Mutating a minibinder against a Leptospira antitoxin

The target was a ribbon-helix-helix domain protein from Leptospira, the antitoxin component of a toxin-antitoxin system.

Target sequence: MNSNLKEIDAVTEQLKSVQLALDYFKEKQLKRESVSEAAVEFVEKASLVLDRAERSEITLSEDQRRKIKNNLLKIRASLVKNQE

Starting binder sequence: MNEKEIKVYALDAIKVAIKLAQKRPELDNELEIAFFMDDVVEEIVLKEIPDEKTAERILEYADSSIEAVIQKSGGDLKKALKLAEEKKEEAKKQ

Structure prediction before any mutation:
């Protein structure tokens, strides 16, 4: 495989990791378990993806960018409320 | 679709999501309700709106409107439904 295919696979894995972190957060929430660890993990992973996209290191579709931003804002706001 | 039609469609989808959330008593906090509404609205829009640009415009408005409605209602779904209807009527006047 050439280097471009490896880079595409790495971006795909990073996006899967963001989605898995979101799914994990939602699962903890549904089970009424602590979400703090899951929230921090999601925020770190989602923020990194968005930062890389802003630096043009990766390309996100408009739909991907919107969904990641929307979920990041919700989970960040949840962390702030819990620290009141 | 023009801006009025986008807003009205999004708010109609949001009203559907609120009504479905009312049937789910386990959804007892703002964040869970907001996630549920996001999922329902996305499903409706993606099934009914084949044009990707139009669907994205609807979803962008819907995302911000869900946040506003849930924040102002404090997760009270009866209040949220009233707020969504008021926003829809305001959008129609434009």
């Amino acid at each position: 495989m050439n280097s471009n295919l490896k880079e595409i696979d790495a971006v795909t894995e990073q996006l899967k990791s963001v989605q898995l972190a979101l799914d994990y957060f939602k699962e903890k929430q549904l089970k009424r378990e602590s979400v703090s660890e899951a929230a921090v993990e999601f925020v770190e992973k989602a923020s990194l993806v968005l930062d890389r996209a802003e630096r043009s290191e990766i390309t996100l579709s408009e739909d991907q960018r919107r969904k990641i931003k929307n979920n990041l804002l919700k989970i960040r706001a949840s962390l702030v409320k819990n620290q009141e | 679709m023009n801006e009025k039609e986008i807003k009205v469609y999004a708010l109609d989808a949001i009203k559907v999501a609120i009504k479905l959330a009312q049937k789910r008593p386990e959804l007892d906090n703002e964040l869970e309700i907001a996630f549920f509404m996001d999922d329902v609205v996305e499903e409706i829009v993606l099934k009914e709106i084949p044009d990707e640009k139009t669907a994205e415009r609807i979803l962008e408005y819907a995302d911000s409107s869900i946040e506003a409605v849930i924040q102002k209602s404090g997760g009270d779904l009866k209040k949220a439904l009233k707020l969504a209807e008021e926003k829809k009527e305001e959008a129609k006047k434009q």

The structures and outcomes described here are all computed predictions, untested by experiment.

The first step was E42->D/L59->W, in the binder's second and third helices, and honestly, the mutant looked like a large setback for predicted binding. Binder E42 had formed salt bridges with target R66 and K67, while binder L59 rested against that same arginine. The mutant could not be placed reliably on the target, so neither the shorter acid nor the bulkier ring could be singled out. The starting design remained the baseline.

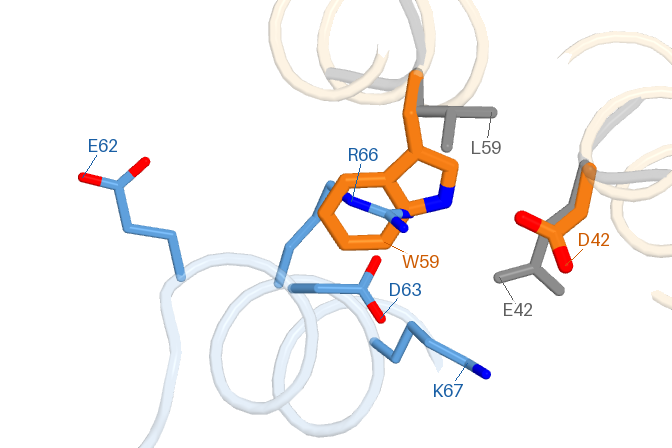
E42->D/L59->W laid onto the earlier pose, with old side chains in gray, new ones in orange, and target E62, D63, R66 and K67 in blue. Only one of the repeated predictions is pictured each time, with dashes for its possible hydrogen bonds; some don't hold up in repeat predictions, and the text doesn't count them.

Following E32->M in helix 2, the binder was predicted to bind much more strongly. The glutamate had lain against target Q29 and paired with target R32. Methionine kept the Q29 contact and reached target L30, suggesting that covering nonpolar surface here was worth more than an exposed salt bridge. This mutant became the baseline.

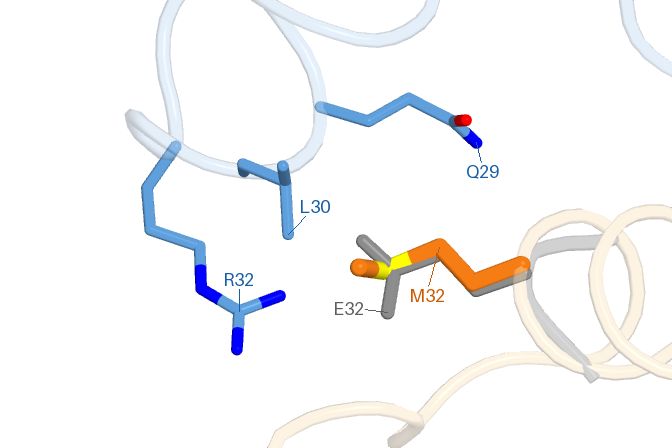
E32->M beside target Q29, L30 and R32.

The next step, L59->W alone, was unfavorable for modelled binding. Tryptophan leaned on target R66 as leucine had, finding no new partner. Elsewhere, binder E26 gained a contact with target L30, but binder E67 lost its salt bridge to target K74. The larger ring may have shifted the interface, and L59 was kept.

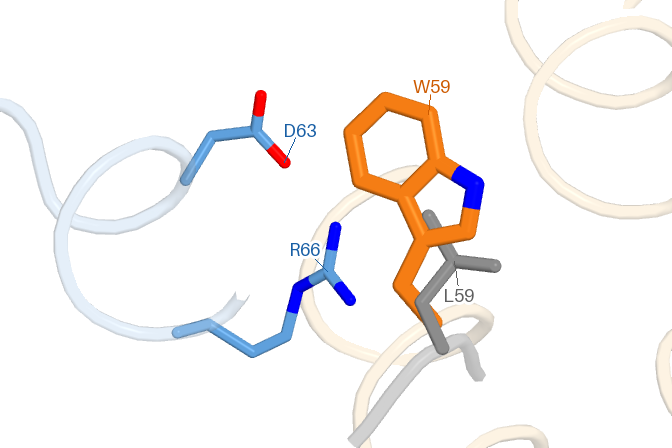
L59->W with target D63 and R66.

The pair A34->M/E67->F was flagged for a predicted affinity gain. On binder helix 2, methionine touched target K74 as alanine had. On helix 3, phenylalanine gave up the glutamate's salt bridge to K74 but lay across target L73, K74 and A77. A lysine has a long hydrocarbon stem, so this patch plausibly suited nonpolar partners. Binder K53 also gained a salt bridge to target E62, while binder D39 and E42 lost theirs to target K26 and R66, respectively. Both mutations entered the baseline, their separate contributions unknown.

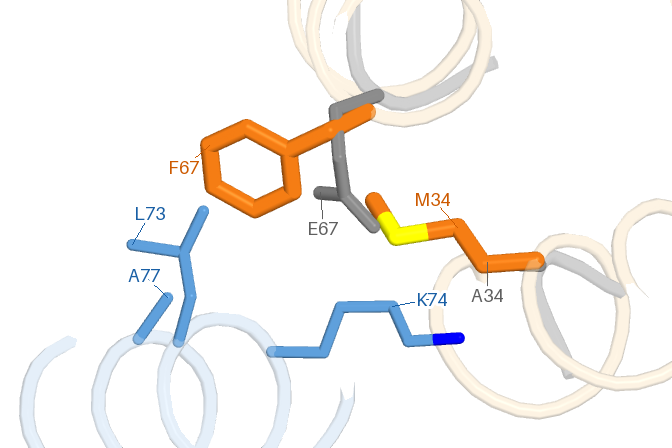
A34->M/E67->F beside target L73, K74 and A77.

Frankly, the F35->V mutant looked far weaker in the prediction. From binder helix 2, F35 had touched target L22, F25, K26, Q29, K74 and I75, spanning two helical stretches. With valine, no dependable binding arrangement emerged. Its short, branched side chain probably could not fill the space occupied by the ring, and the baseline stood.

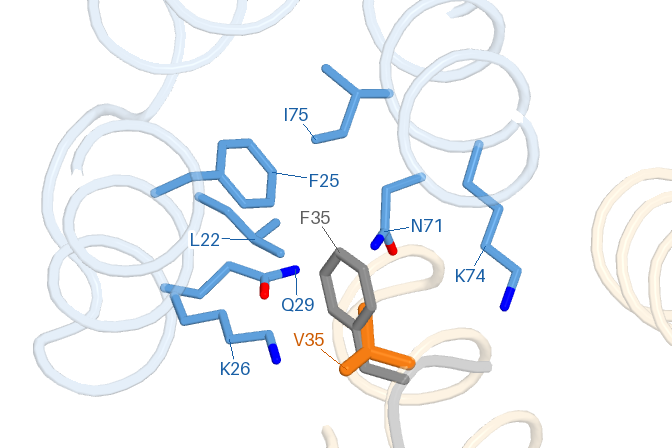
F35->V among target L22, F25, K26, Q29, N71, K74 and I75.

After M32->K/K87->R, the binder was expected to hold the target more weakly. In the baseline, binder M32 touched target Q29, L30 and R32. Lysine kept only the Q29 packing and brought a positive charge near R32. The backbone hydrogen bond between binder E26 and target R32 disappeared, as did the binder's K53 salt bridge. Binder position 87, in helix 4, had no lasting target contact with either side chain, making position 32 the likelier cause. Neither mutation was kept.

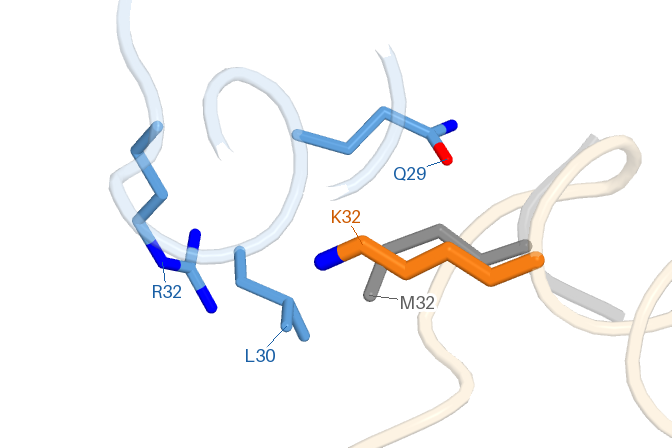
M32->K beside target Q29, L30 and R32.

For M32->D/F67->D, the computed effect on binding was strongly unfavorable. Binder D32 reached only target Q29, while binder D67 formed a salt bridge to target K74 in place of the ring's broad packing. Binder E42 recovered its bridge to target R66, but binder E30 and K53 lost theirs to target K81 and E62. Short acids seemed poor replacements for large nonpolar groups, although the loss could not be divided between them. The pair was dropped.

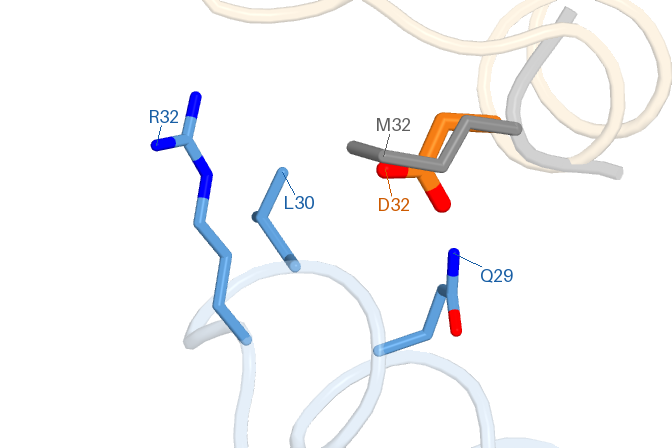
M32->D with target Q29, L30 and R32.

The step M34->Q/D63->F was flagged for a large loss of predicted affinity. Binder M34 had rested on target K74, and the binder's D63, in helix 3, had touched target N70 and formed a salt bridge with target R66. The mutant had no trustworthy placement. Losing that charge pair, adding a bulky ring or making position 34 more polar could each have mattered. The baseline was unchanged.

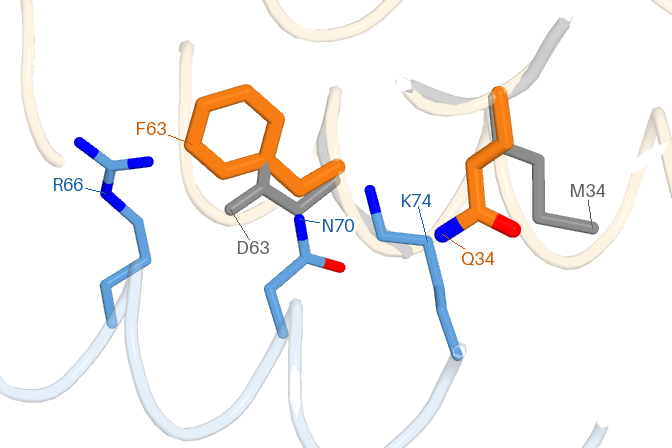
M34->Q/D63->F laid onto the earlier pose, with target R66, N70 and K74.

The E56->K mutant, altered in helix 3, honestly looked like a step backward for modelled binding. Binder E56 had packed against target E62 and R66 and paired with the arginine's charge, despite lying near the acids of target E62 and D63. Lysine only grazed E62, and the binder's K53 bridge was lost too. Pairing with R66 apparently outweighed the nearby repulsion, and E56 stayed.

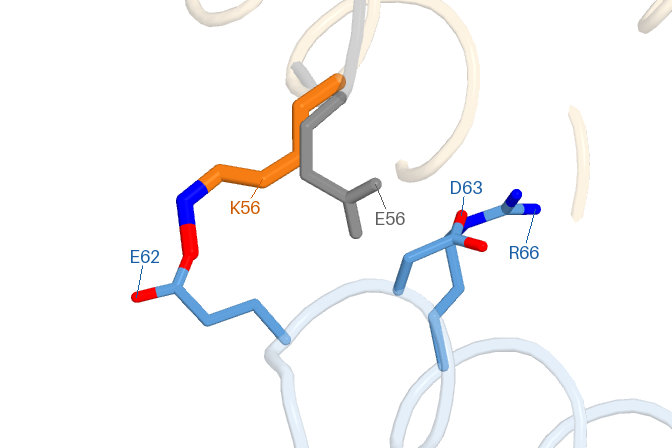
E56->K near target E62, D63 and R66.

Following K53->E, also in helix 3, the binder was predicted to bind about as strongly as before. The lysine's salt bridge to target E62 vanished, and glutamate found no stable partner. That bridge therefore seemed to contribute little, making its disappearance a weak explanation for the outcomes of other steps. The baseline retained K53.

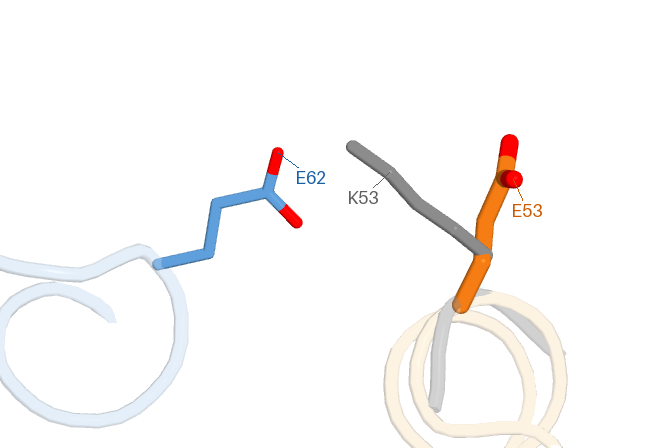
K53->E with target E62.

The effect of F35->P on predicted binding was severely unfavorable. As with valine, the mutant could not be positioned with any certainty. Proline removed the ring that had sat among target L22, F25 and I75, and it also tends to disrupt helices. Since both replacements fared so poorly, loss of the ring was the simplest shared explanation. F35 remained.

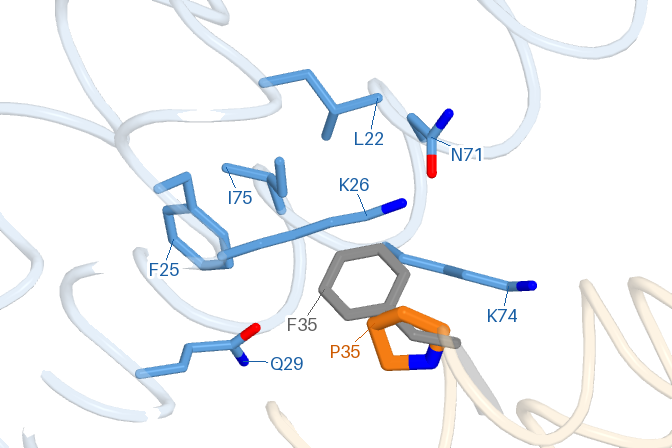
F35->P among target L22, F25, K26, Q29, N71, K74 and I75.

On its own, M32->K was flagged for a computed affinity loss. Lysine again kept target Q29, lost target L30 and sat near the positive target R32, and the binder's E26 hydrogen bond and K53 bridge again disappeared. This mutation was thus enough to cause a setback without K87->R, and it was set aside.

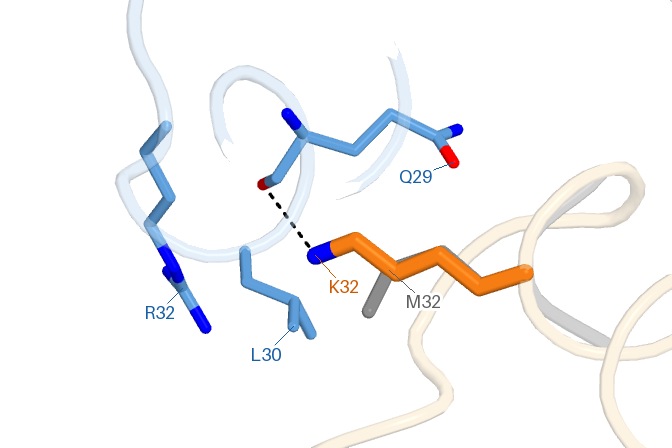
M32->K with target Q29, L30 and R32.

In plain terms, the E42->R mutant looked much worse in the model. Binder E42 had paired with target K67 while lying near the negative target D63. Arginine reversed this, pairing with D63 but approaching the positive target R66 and K67, and the binder's K53 bridge was lost. The new attraction probably could not repay the lost K67 pairing and the added repulsion. E42 was retained.

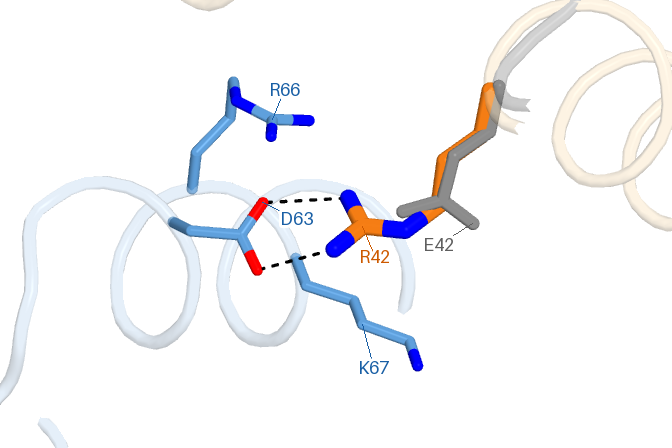
E42->R beside target D63, R66 and K67.

After M32->E, which restored the starting residue, the binder was expected to bind more weakly. Glutamate touched target Q29 and regained its bridge to target R32, but let go of target L30. Binder F35 also lost contact with target L22 and K74. Even a complementary charge seemed less useful here than a nonpolar side chain, and M32 stayed.

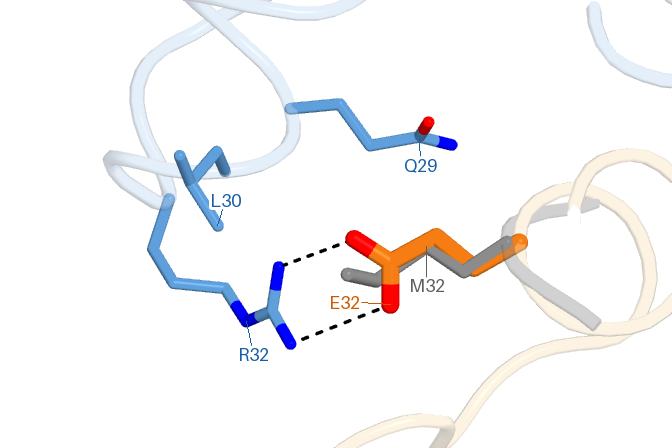
M32->E beside target Q29, L30 and R32.

For D28->N, in the binder loop before helix 2, the modelled effect on binding was highly unfavorable. Aspartate had formed a salt bridge with target R32, whereas the similarly sized but neutral asparagine scarcely reached it. Binder E26 and M32 lost their R32 contacts as well, suggesting that the charge had held the arginine in place for its neighbors. A new hydrogen bond from binder N29 to target Q29 and a restored bridge from binder E42 to target R66 did not compensate. D28 was kept.

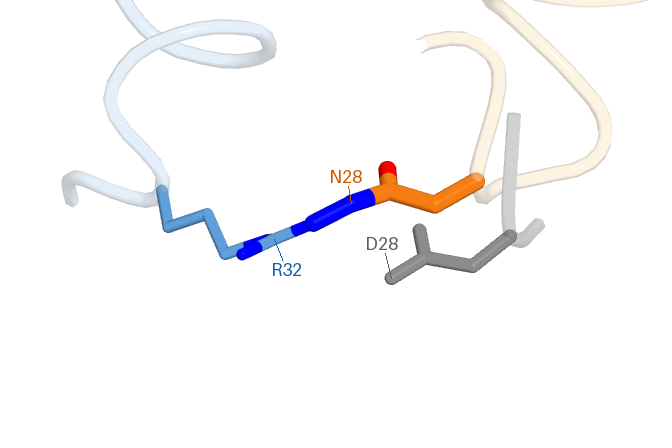
D28->N with target R32.

The mutation L46->K, in helix 2, was flagged for a predicted gain in affinity. Leucine had made no persistent target contact, while lysine formed a salt bridge with target D63. It also lay near the positive target R66 and K67, and binder M32 and F35 lost contact with target R32 and K74, respectively. Unlike E42->R, this mutation reached D63 while preserving the binder's E42 bridge, which may explain the difference. It joined the baseline.

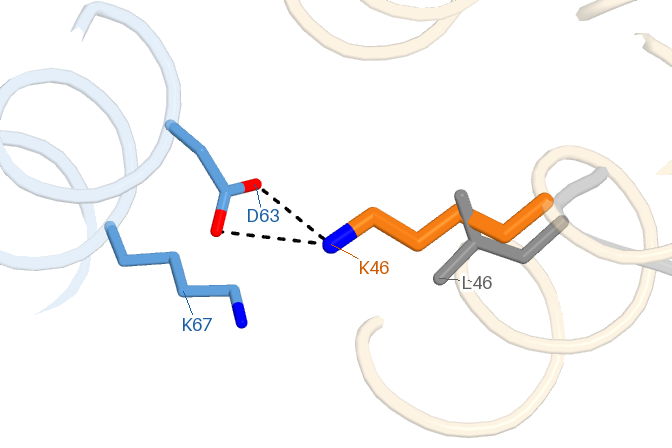
L46->K beside target D63 and K67.

The best design overall carried E32->M/A34->M/L46->K/E67->F. It ranked far above the start, with a confidently predicted interface.

Final binder sequence: MNEKEIKVYALDAIKVAIKLAQKRPELDNELMIMFFMDDVVEEIVKKEIPDEKTAERILEYADSSIFAVIQKSGGDLKKALKLAEEKKEEAKKQ

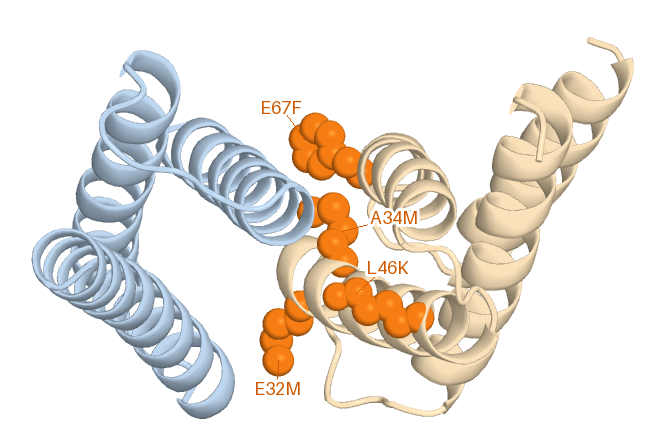
The whole final complex, with the target in pale blue, the binder in pale orange and side chains that differ from the start as orange spheres.

Taken together, the predictions favored a nonpolar center on the binder: phenylalanine at 35 against target L22, F25 and I75, methionine at 32 by target Q29, and M34 and F67, tested as a pair, around target K74. Around that center they favored binder acids at 28 for target R32, at 42 for target K67 and at 56 for target R66, plus a lysine at 46 for target D63. Binder E30, L31 and D38 also contacted the target but were never varied, and binder D63 was changed only in a pair.

The predictions argued against valine or proline at binder position 35, either charge at 32, neutralizing 28, positive residues at 42 or 56, and tryptophan at 59. They favored judging each salt bridge by its surroundings, since the binder's D28 bridge appeared to support several contacts, while its K53 bridge could be lost at little predicted cost.